Engineer: The site centers on a helical aspartate that hydrogen-bonds to the binder's backbone. It belongs to TraA, a Ti-type conjugative transfer relaxase from Sphingobium yanoikuyae, and our sequence may be just one domain.

The target: MKGGIHRISSDRFIADWQSSDSQRQALSRSGDHNASGKVREAMAGMAKGLERDPQLESLLRNRTQELGLSSQSGQSLSQDLQRHLGRSLGRGLGL

The starting nanobody: QVQLVESGGGSVQPGESLRLSCQASGRSIEDFAVAWYRQAPGKQRELVARIFIVGEILYGDSAWGRFTISRDNTRNTVYLQMTSLNVEDTAVYYCNGVGPPSGRGGGPEEYWGRGTQVTVSS

Predicted starting complex, target first:
Amino acid sequence: MKGGIHRISSDRFIADWQSSDSQRQALSRSGDHNASGKVREAMAGMAKGLERDPQLESLLRNRTQELGLSSQSGQSLSQDLQRHLGRSLGRGLGL
Amino acid sequence: QVQLVESGGGSVQPGESLRLSCQASGRSIEDFAVAWYRQAPGKQRELVARIFIVGEILYGDSAWGRFTISRDNTRNTVYLQMTSLNVEDTAVYYCNGVGPPSGRGGGPEEYWGRGTQVTVSS
Repeated sequence: MKGGIHRISSDRFIADWQSSDSQRQALSRSGDHNASGKVREAMAGMAKGLERDPQLESLLRNRTQELGLSSQSGQSLSQDLQRHLGRSLGRGLGL
Repeated sequence: QVQLVESGGGSVQPGESLRLSCQASGRSIEDFAVAWYRQAPGKQRELVARIFIVGEILYGDSAWGRFTISRDNTRNTVYLQMTSLNVEDTAVYYCNGVGPPSGRGGGPEEYWGRGTQVTVSS
């Protein structure tokens, strides 16, 4: 019986995501793009892990603003989160 | 009151090993993404390793193949096993924890330990 435990897990996932995103941005601002990239890869791994945890994914769909998503697509949350990480990189390449 | 307390630092010779501990009190270590940072005199603080709440692990460049981070929930502790130490590893090592708010309306809570000294001298 783990339904109540999954609410705790969504808070924990959000804390991981928010702290990692803050760290990634700070490393990028300081010029440490290799370290920032490693944080991005860890965050992508967290997002991909949701594909194996549909109960957590379902709970997180009601909290997407806390994950930094401004809109929802029709796709999985894992795909939305990974796309969000990719947009940050693409902005750095704008000419 | 949440506290993170580092221990296990000391003086060793090059090639030796140390195991650092970061013990949480006041809240479960399971609530924290825990990172080890280090700062050598005159240098910027750098990330050594991080273990996320969900269990994902990240290593900084300084740890390359020599250090292992782990979490023991029954002891409420995160460890950094350091092997093949060299003089460039001399630094104060800090434990950092970030977790969900403990009350309503707050953002993530961040805590730092006081640090533990590691000295590698030839």

How do they fit together?

Analyst: Every structure and outcome here is a computed prediction, not a laboratory measurement. Numbering each chain sequentially, that aspartate is the target's D16, on a mostly helical surface. The binder's CDR2 covers it and reaches the target's A42 and M46. CDR1 meets the target's R12, CDR3 lies along A15, Q18 and S19, and the framework adds polar contacts. Each design is compared with the parent, the best so far.

Engineer: Does F52W+I53V+E56R sacrifice binding strength?

Analyst: Yes, predicted strength is sacrificed. In the parent's CDR2, F52 rests on the target's D16, S20, A42 and M46, I53 on R12 and D16, and E56 on A42 and M46. The new design has no reliable pose. A larger ring, a shorter branch or the reversed charge could each be responsible.

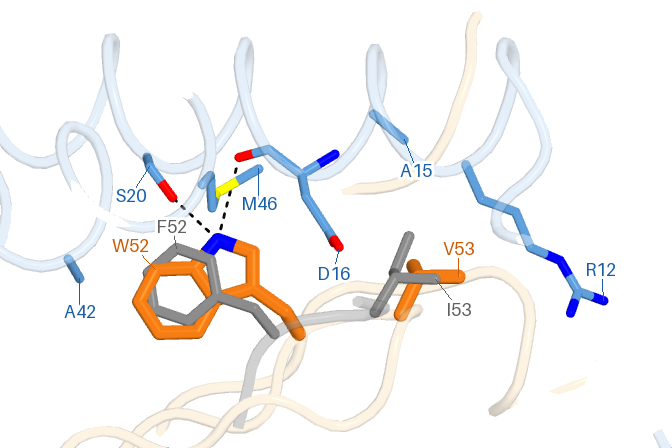
F52W and I53V near the target's R12, D16, A42 and M46, with old side chains gray, new ones orange and target residues blue. In every panel, a dashed line is a polar contact in that particular model; the text goes by what most predictions agree on, which may be fewer bonds.

Engineer: True or false: F52I+V54I+L58M strengthens binding to the target.

Analyst: False; predicted binding gets weaker. Besides F52, this alters the binder's V54, which lies against the target's F13 and M46, and L58, against K38, V39 and A42. All stay hydrophobic, yet the placement becomes uncertain, suggesting that shape matters along CDR2.

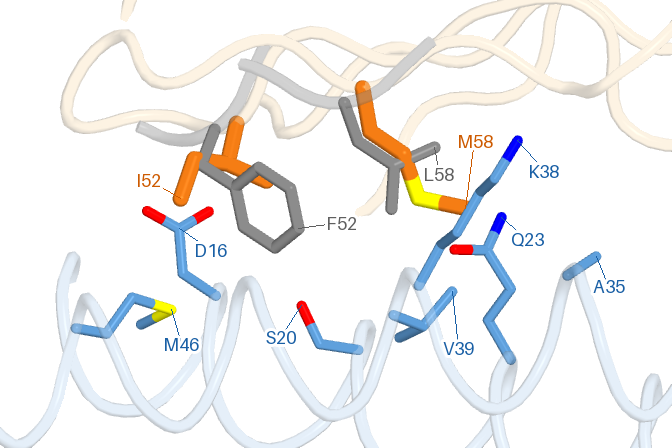
F52I and L58M with the target's D16, S20, K38, V39 and M46.

Engineer: Is E30D a gain-of-affinity substitution?

Analyst: No, predicted affinity is about unchanged, so the parent stays. This CDR1 position forms a salt bridge to the target's R12 with either acid, so the flexible arginine apparently accommodates the shorter one. Elsewhere, the binder's F52 loses contact with the target's S20.

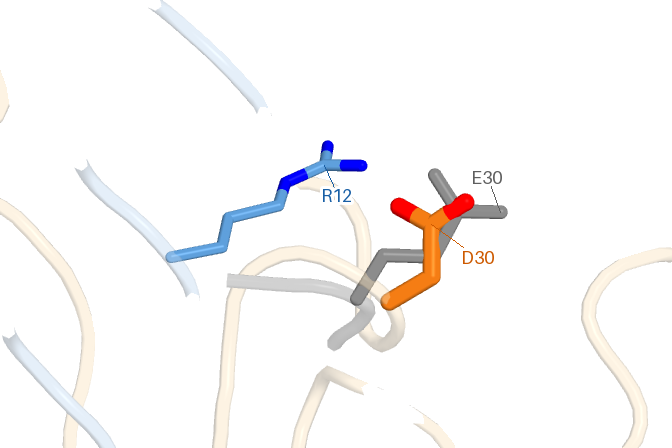
E30D beside the target's R12.

Engineer: Does Y59H+G99K+P108V cost binding strength?

Analyst: Yes, the modelled strength falls. The binder's Y59 in CDR2 grazes the target's K38, while in CDR3, G99 brushes A15 and P108 rests on Q18. No dependable pose remains. Replacing glycine and proline might reshape CDR3, but the three mutations can't be separated.

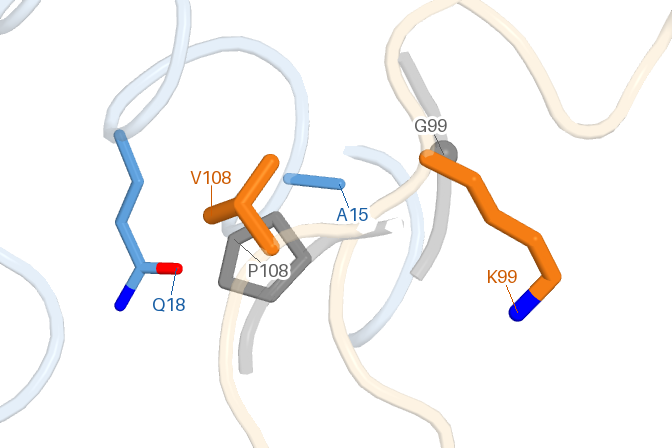
P108V and G99K laid onto the parent's pose, near the target's A15 and Q18.

Engineer: True or false: A33H+R50L+I53K strengthens binding.

Analyst: False; binding is expected to weaken. The binder's A33, in CDR1, sits at the edge of the target's D16 and S19, and R50, in CDR2, hydrogen-bonds to S19 and Q23. Leucine can't make those side-chain bonds, histidine adds bulk, and lysine puts charge where I53 packs. Any of these may explain why the complex is unresolved.

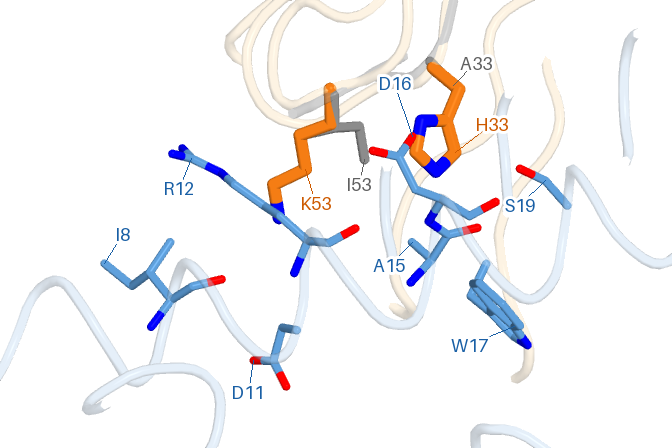
I53K and A33H overlaid on the parent's pose, with the target's R12, A15, D16 and S19.

Engineer: Does G99I gain affinity?

Analyst: No, it reduces predicted affinity. The binder's G99 only skims the target's A15, and with isoleucine the model can't settle on a pose. A large branched side chain may crowd the helix or restrict the bend of CDR3.

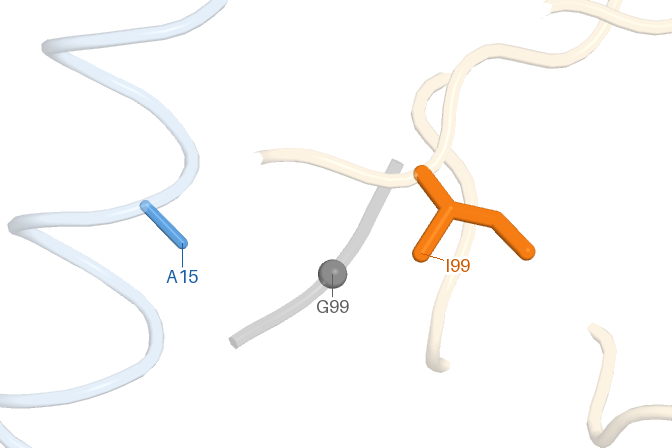
G99I next to the target's A15.

Engineer: Is binding strength sacrificed with F52V?

Analyst: Yes, the prediction is weaker, with no trustworthy pose. The binder's phenylalanine spans from the target's D16 and S20 across to A42 and M46. Valine is probably too short to bridge them, and here the loss traces to one position.

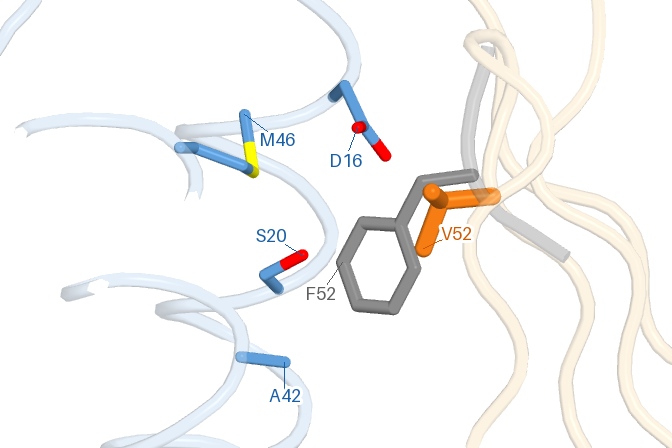
F52V among the target's D16, S20, A42 and M46.

Engineer: True or false: R50H+I53R+V54F strengthens binding.

Analyst: False; computed binding weakens, and the docking is uncertain. Histidine lacks the reach of the binder's R50 toward the target's S19 and Q23. The binder's I53 and V54 both hydrogen-bond to the target's D16 through their backbone, and bulkier side chains might push that backbone away. An arginine at 53 could also repel the target's R12.

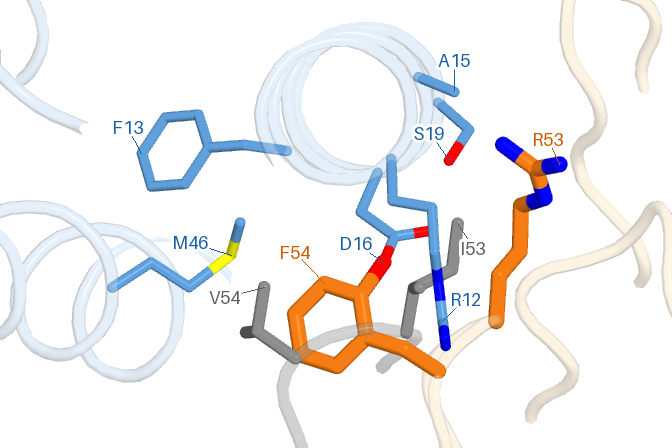
I53R and V54F with the target's R12, F13, D16 and M46.

Engineer: Is L58K a gain-of-affinity substitution?

Analyst: No, modelled affinity drops, and no firm pose emerges. The binder's leucine lies against the target's K38, V39 and A42. Lysine would bring a positive charge onto a largely nonpolar patch beside another lysine, which plausibly disfavors it.

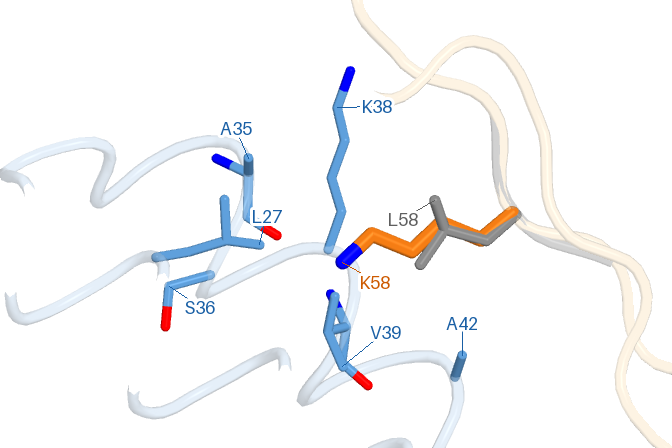
L58K placed on the parent's pose, near the target's K38, V39 and A42.

Engineer: Does V98L sacrifice binding strength?

Analyst: Yes, it is predicted to. The binder's V98, in CDR3, rests against the target's small S19, and the leucine design can't be placed with confidence. The extra length may not fit, though the contacts alone don't settle that.

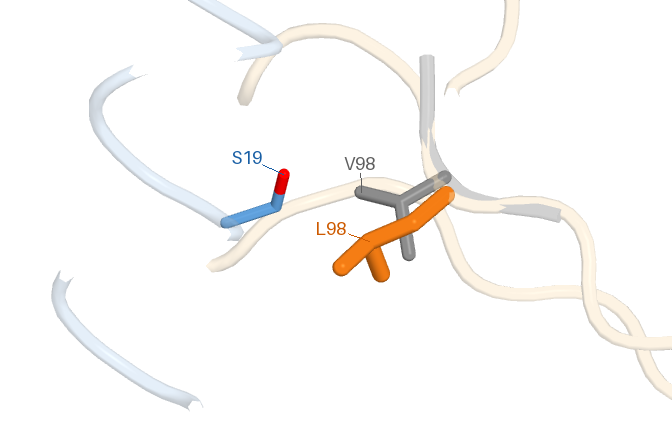
V98L superposed on the parent's pose, beside the target's S19.

Engineer: True or false: D31V strengthens binding.

Analyst: False; expected binding gets weaker. The binder's D31, in CDR1, forms a salt bridge with the target's R12. Valine offers that arginine neither a charge nor a side-chain hydrogen bond, and the pose becomes doubtful. I infer that the position prefers something polar.

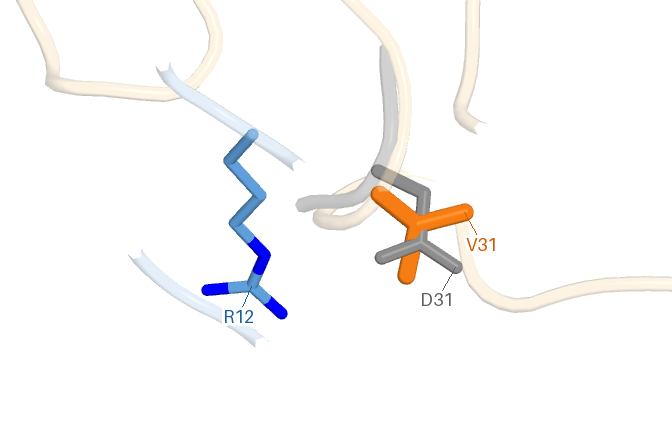
D31V beside the target's R12.

Engineer: Does P100F gain affinity?

Analyst: No, computed affinity goes down. The binder's P100 sits against the target's A15, and the phenylalanine design has no well-defined pose. A large ring may lack room where CDR3 runs close to the helix.

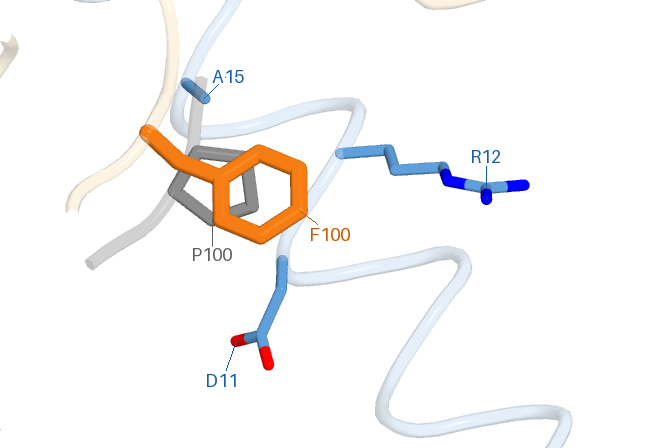
P100F with the target's D11, R12 and A15.

Engineer: Does L58P give up binding strength?

Analyst: Yes, predicted strength declines, and the model offers no convincing pose. Proline would cover the target's K38, V39 and A42 differently from leucine. It also lacks a backbone NH, so it may distort this strand of the binder.

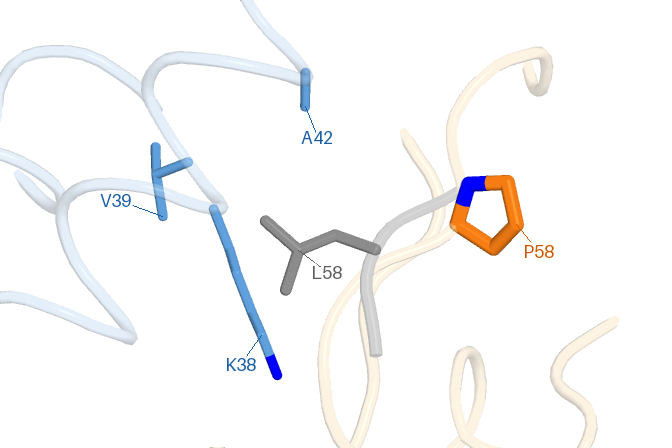
L58P set onto the parent's pose, near the target's K38, V39 and A42.

Engineer: True or false: R50E+F52Y+I53L strengthens binding.

Analyst: False; modelled binding weakens, leaving the arrangement unclear. Glutamate replaces the binder's hydrogen-bonding R50 with a negative charge near the target's D16. Tyrosine adds a hydroxyl by the target's A42 and M46, and leucine shifts the branching against R12. Charge repulsion is a reasonable suspect, but it isn't isolated.

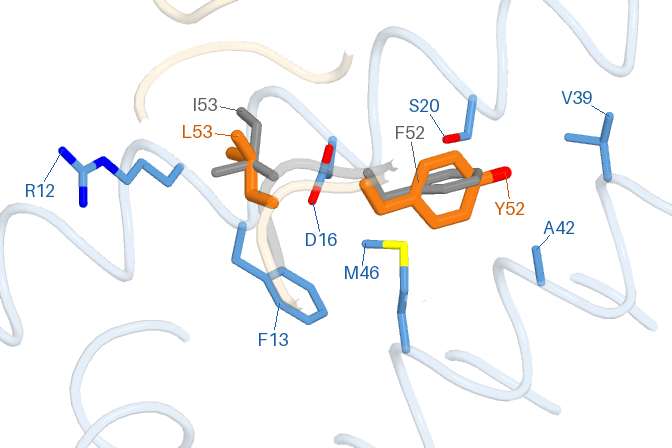
F52Y and I53L laid onto the parent's pose, with the target's R12, D16, S20, A42 and M46.

Engineer: Is P101S a gain-of-affinity substitution?

Analyst: Yes, predicted affinity improves, and this becomes the parent. Neither proline nor serine at this CDR3 position keeps a steady contact with the target, and the binder's F52 loses its contact with the target's S20. The contacts don't explain the gain; a more flexible loop is one possibility.

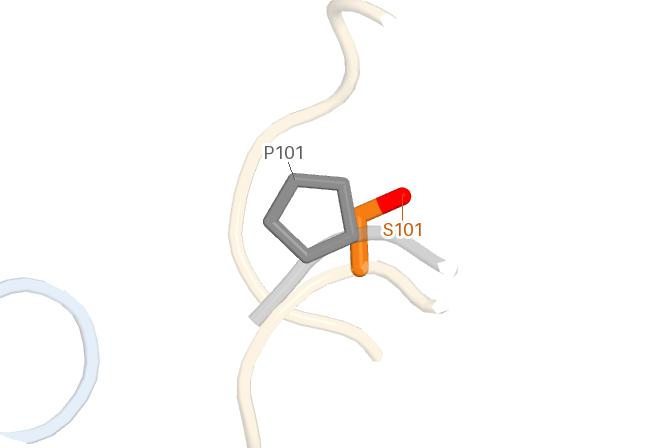
P101S, with no target residue close enough to be drawn.

Engineer: Does D31N+G99A+P100A, on top of P101S, sacrifice binding strength?

Analyst: No, predicted strength improves, and all three carry forward. The binder's N31 gives up the salt bridge to the target's R12, while E30 regains its own. In CDR3, A99 no longer brushes the target's A15, and position 100 goes from touching D11 and A15 to A15 alone. Elsewhere, the binder's R50 recovers its hydrogen bond to the target's S19, framework L47 meets A35, and V54 leaves F13.

No single mutation gets the credit. Still, the parent's salt bridge at 31 is evidently dispensable here, and alanine is tolerated at 99 and 100, where bulkier residues lower the prediction.

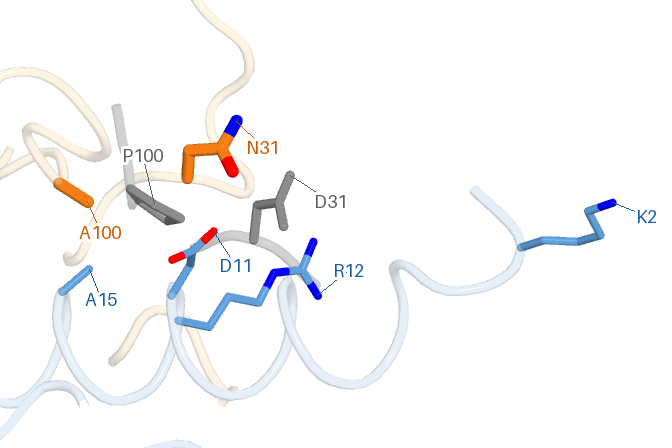
P100A and D31N with the target's D11, R12 and A15.

Engineer: True or false: L58V strengthens binding to the target.

Analyst: True, predicted binding improves greatly, making this the new parent. In the previous parent, L58 touches only the target's V39, whereas valine packs against both K38 and V39. The binder's L47 moves from the target's A35 to Q23, A100 picks up D11, and I53 loses a contact with A15. The binder's D61 also comes near the target's D32, a like-charge pairing.

Valine suits a strand and, unlike lysine or proline, is both uncharged and able to keep the backbone hydrogen bonds. Its compactness may let the binder seat better, though these small shifts only partly explain so large a gain.

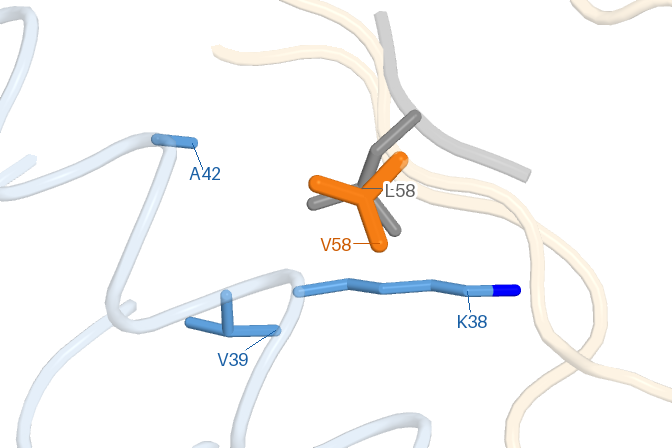
L58V with the target's K38, V39 and A42.

Engineer: Which design is best overall?

Analyst: The one carrying D31N+L58V+G99A+P100A+P101S. It is predicted to bind far better than the start, with a confidently modelled interface.

Its sequence: QVQLVESGGGSVQPGESLRLSCQASGRSIENFAVAWYRQAPGKQRELVARIFIVGEIVYGDSAWGRFTISRDNTRNTVYLQMTSLNVEDTAVYYCNGVAASSGRGGGPEEYWGRGTQVTVSS

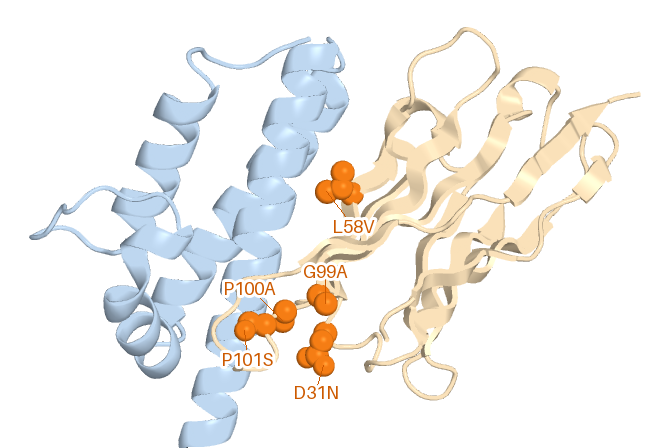
The whole final complex, with the target pale blue, the binder pale orange and side chains that differ from the start as orange spheres.

Engineer: What does this target want from a binder?

Analyst: The predictions favor a CDR2 fitted closely around the target's D16. In the best design, the binder's I53 and V54 offer it backbone hydrogen bonds, and R50 forms a salt bridge with it while hydrogen-bonding to the target's S19 and Q23. The binder's F52 bridges to the target's A42 and M46. Only for F52 does a lone mutation support keeping the residue; the other three change only in combinations.

At binder position 58, the predictions favor a compact hydrophobe against the target's K38 and V39. Nearby, the binder's Y59 backbone and D61 side chain also engage that lysine. The target's R12 suits an acid at binder position 30 and a polar residue at 31, where asparagine hydrogen-bonds to it in the final model. In CDR3, they favor valine at 98, small residues at 99 and 100, and serine over proline at 101.

They argue against shrinking the binder's F52 to valine, putting lysine or proline at 58, placing valine at 31, or adding bulk at 98 through 100.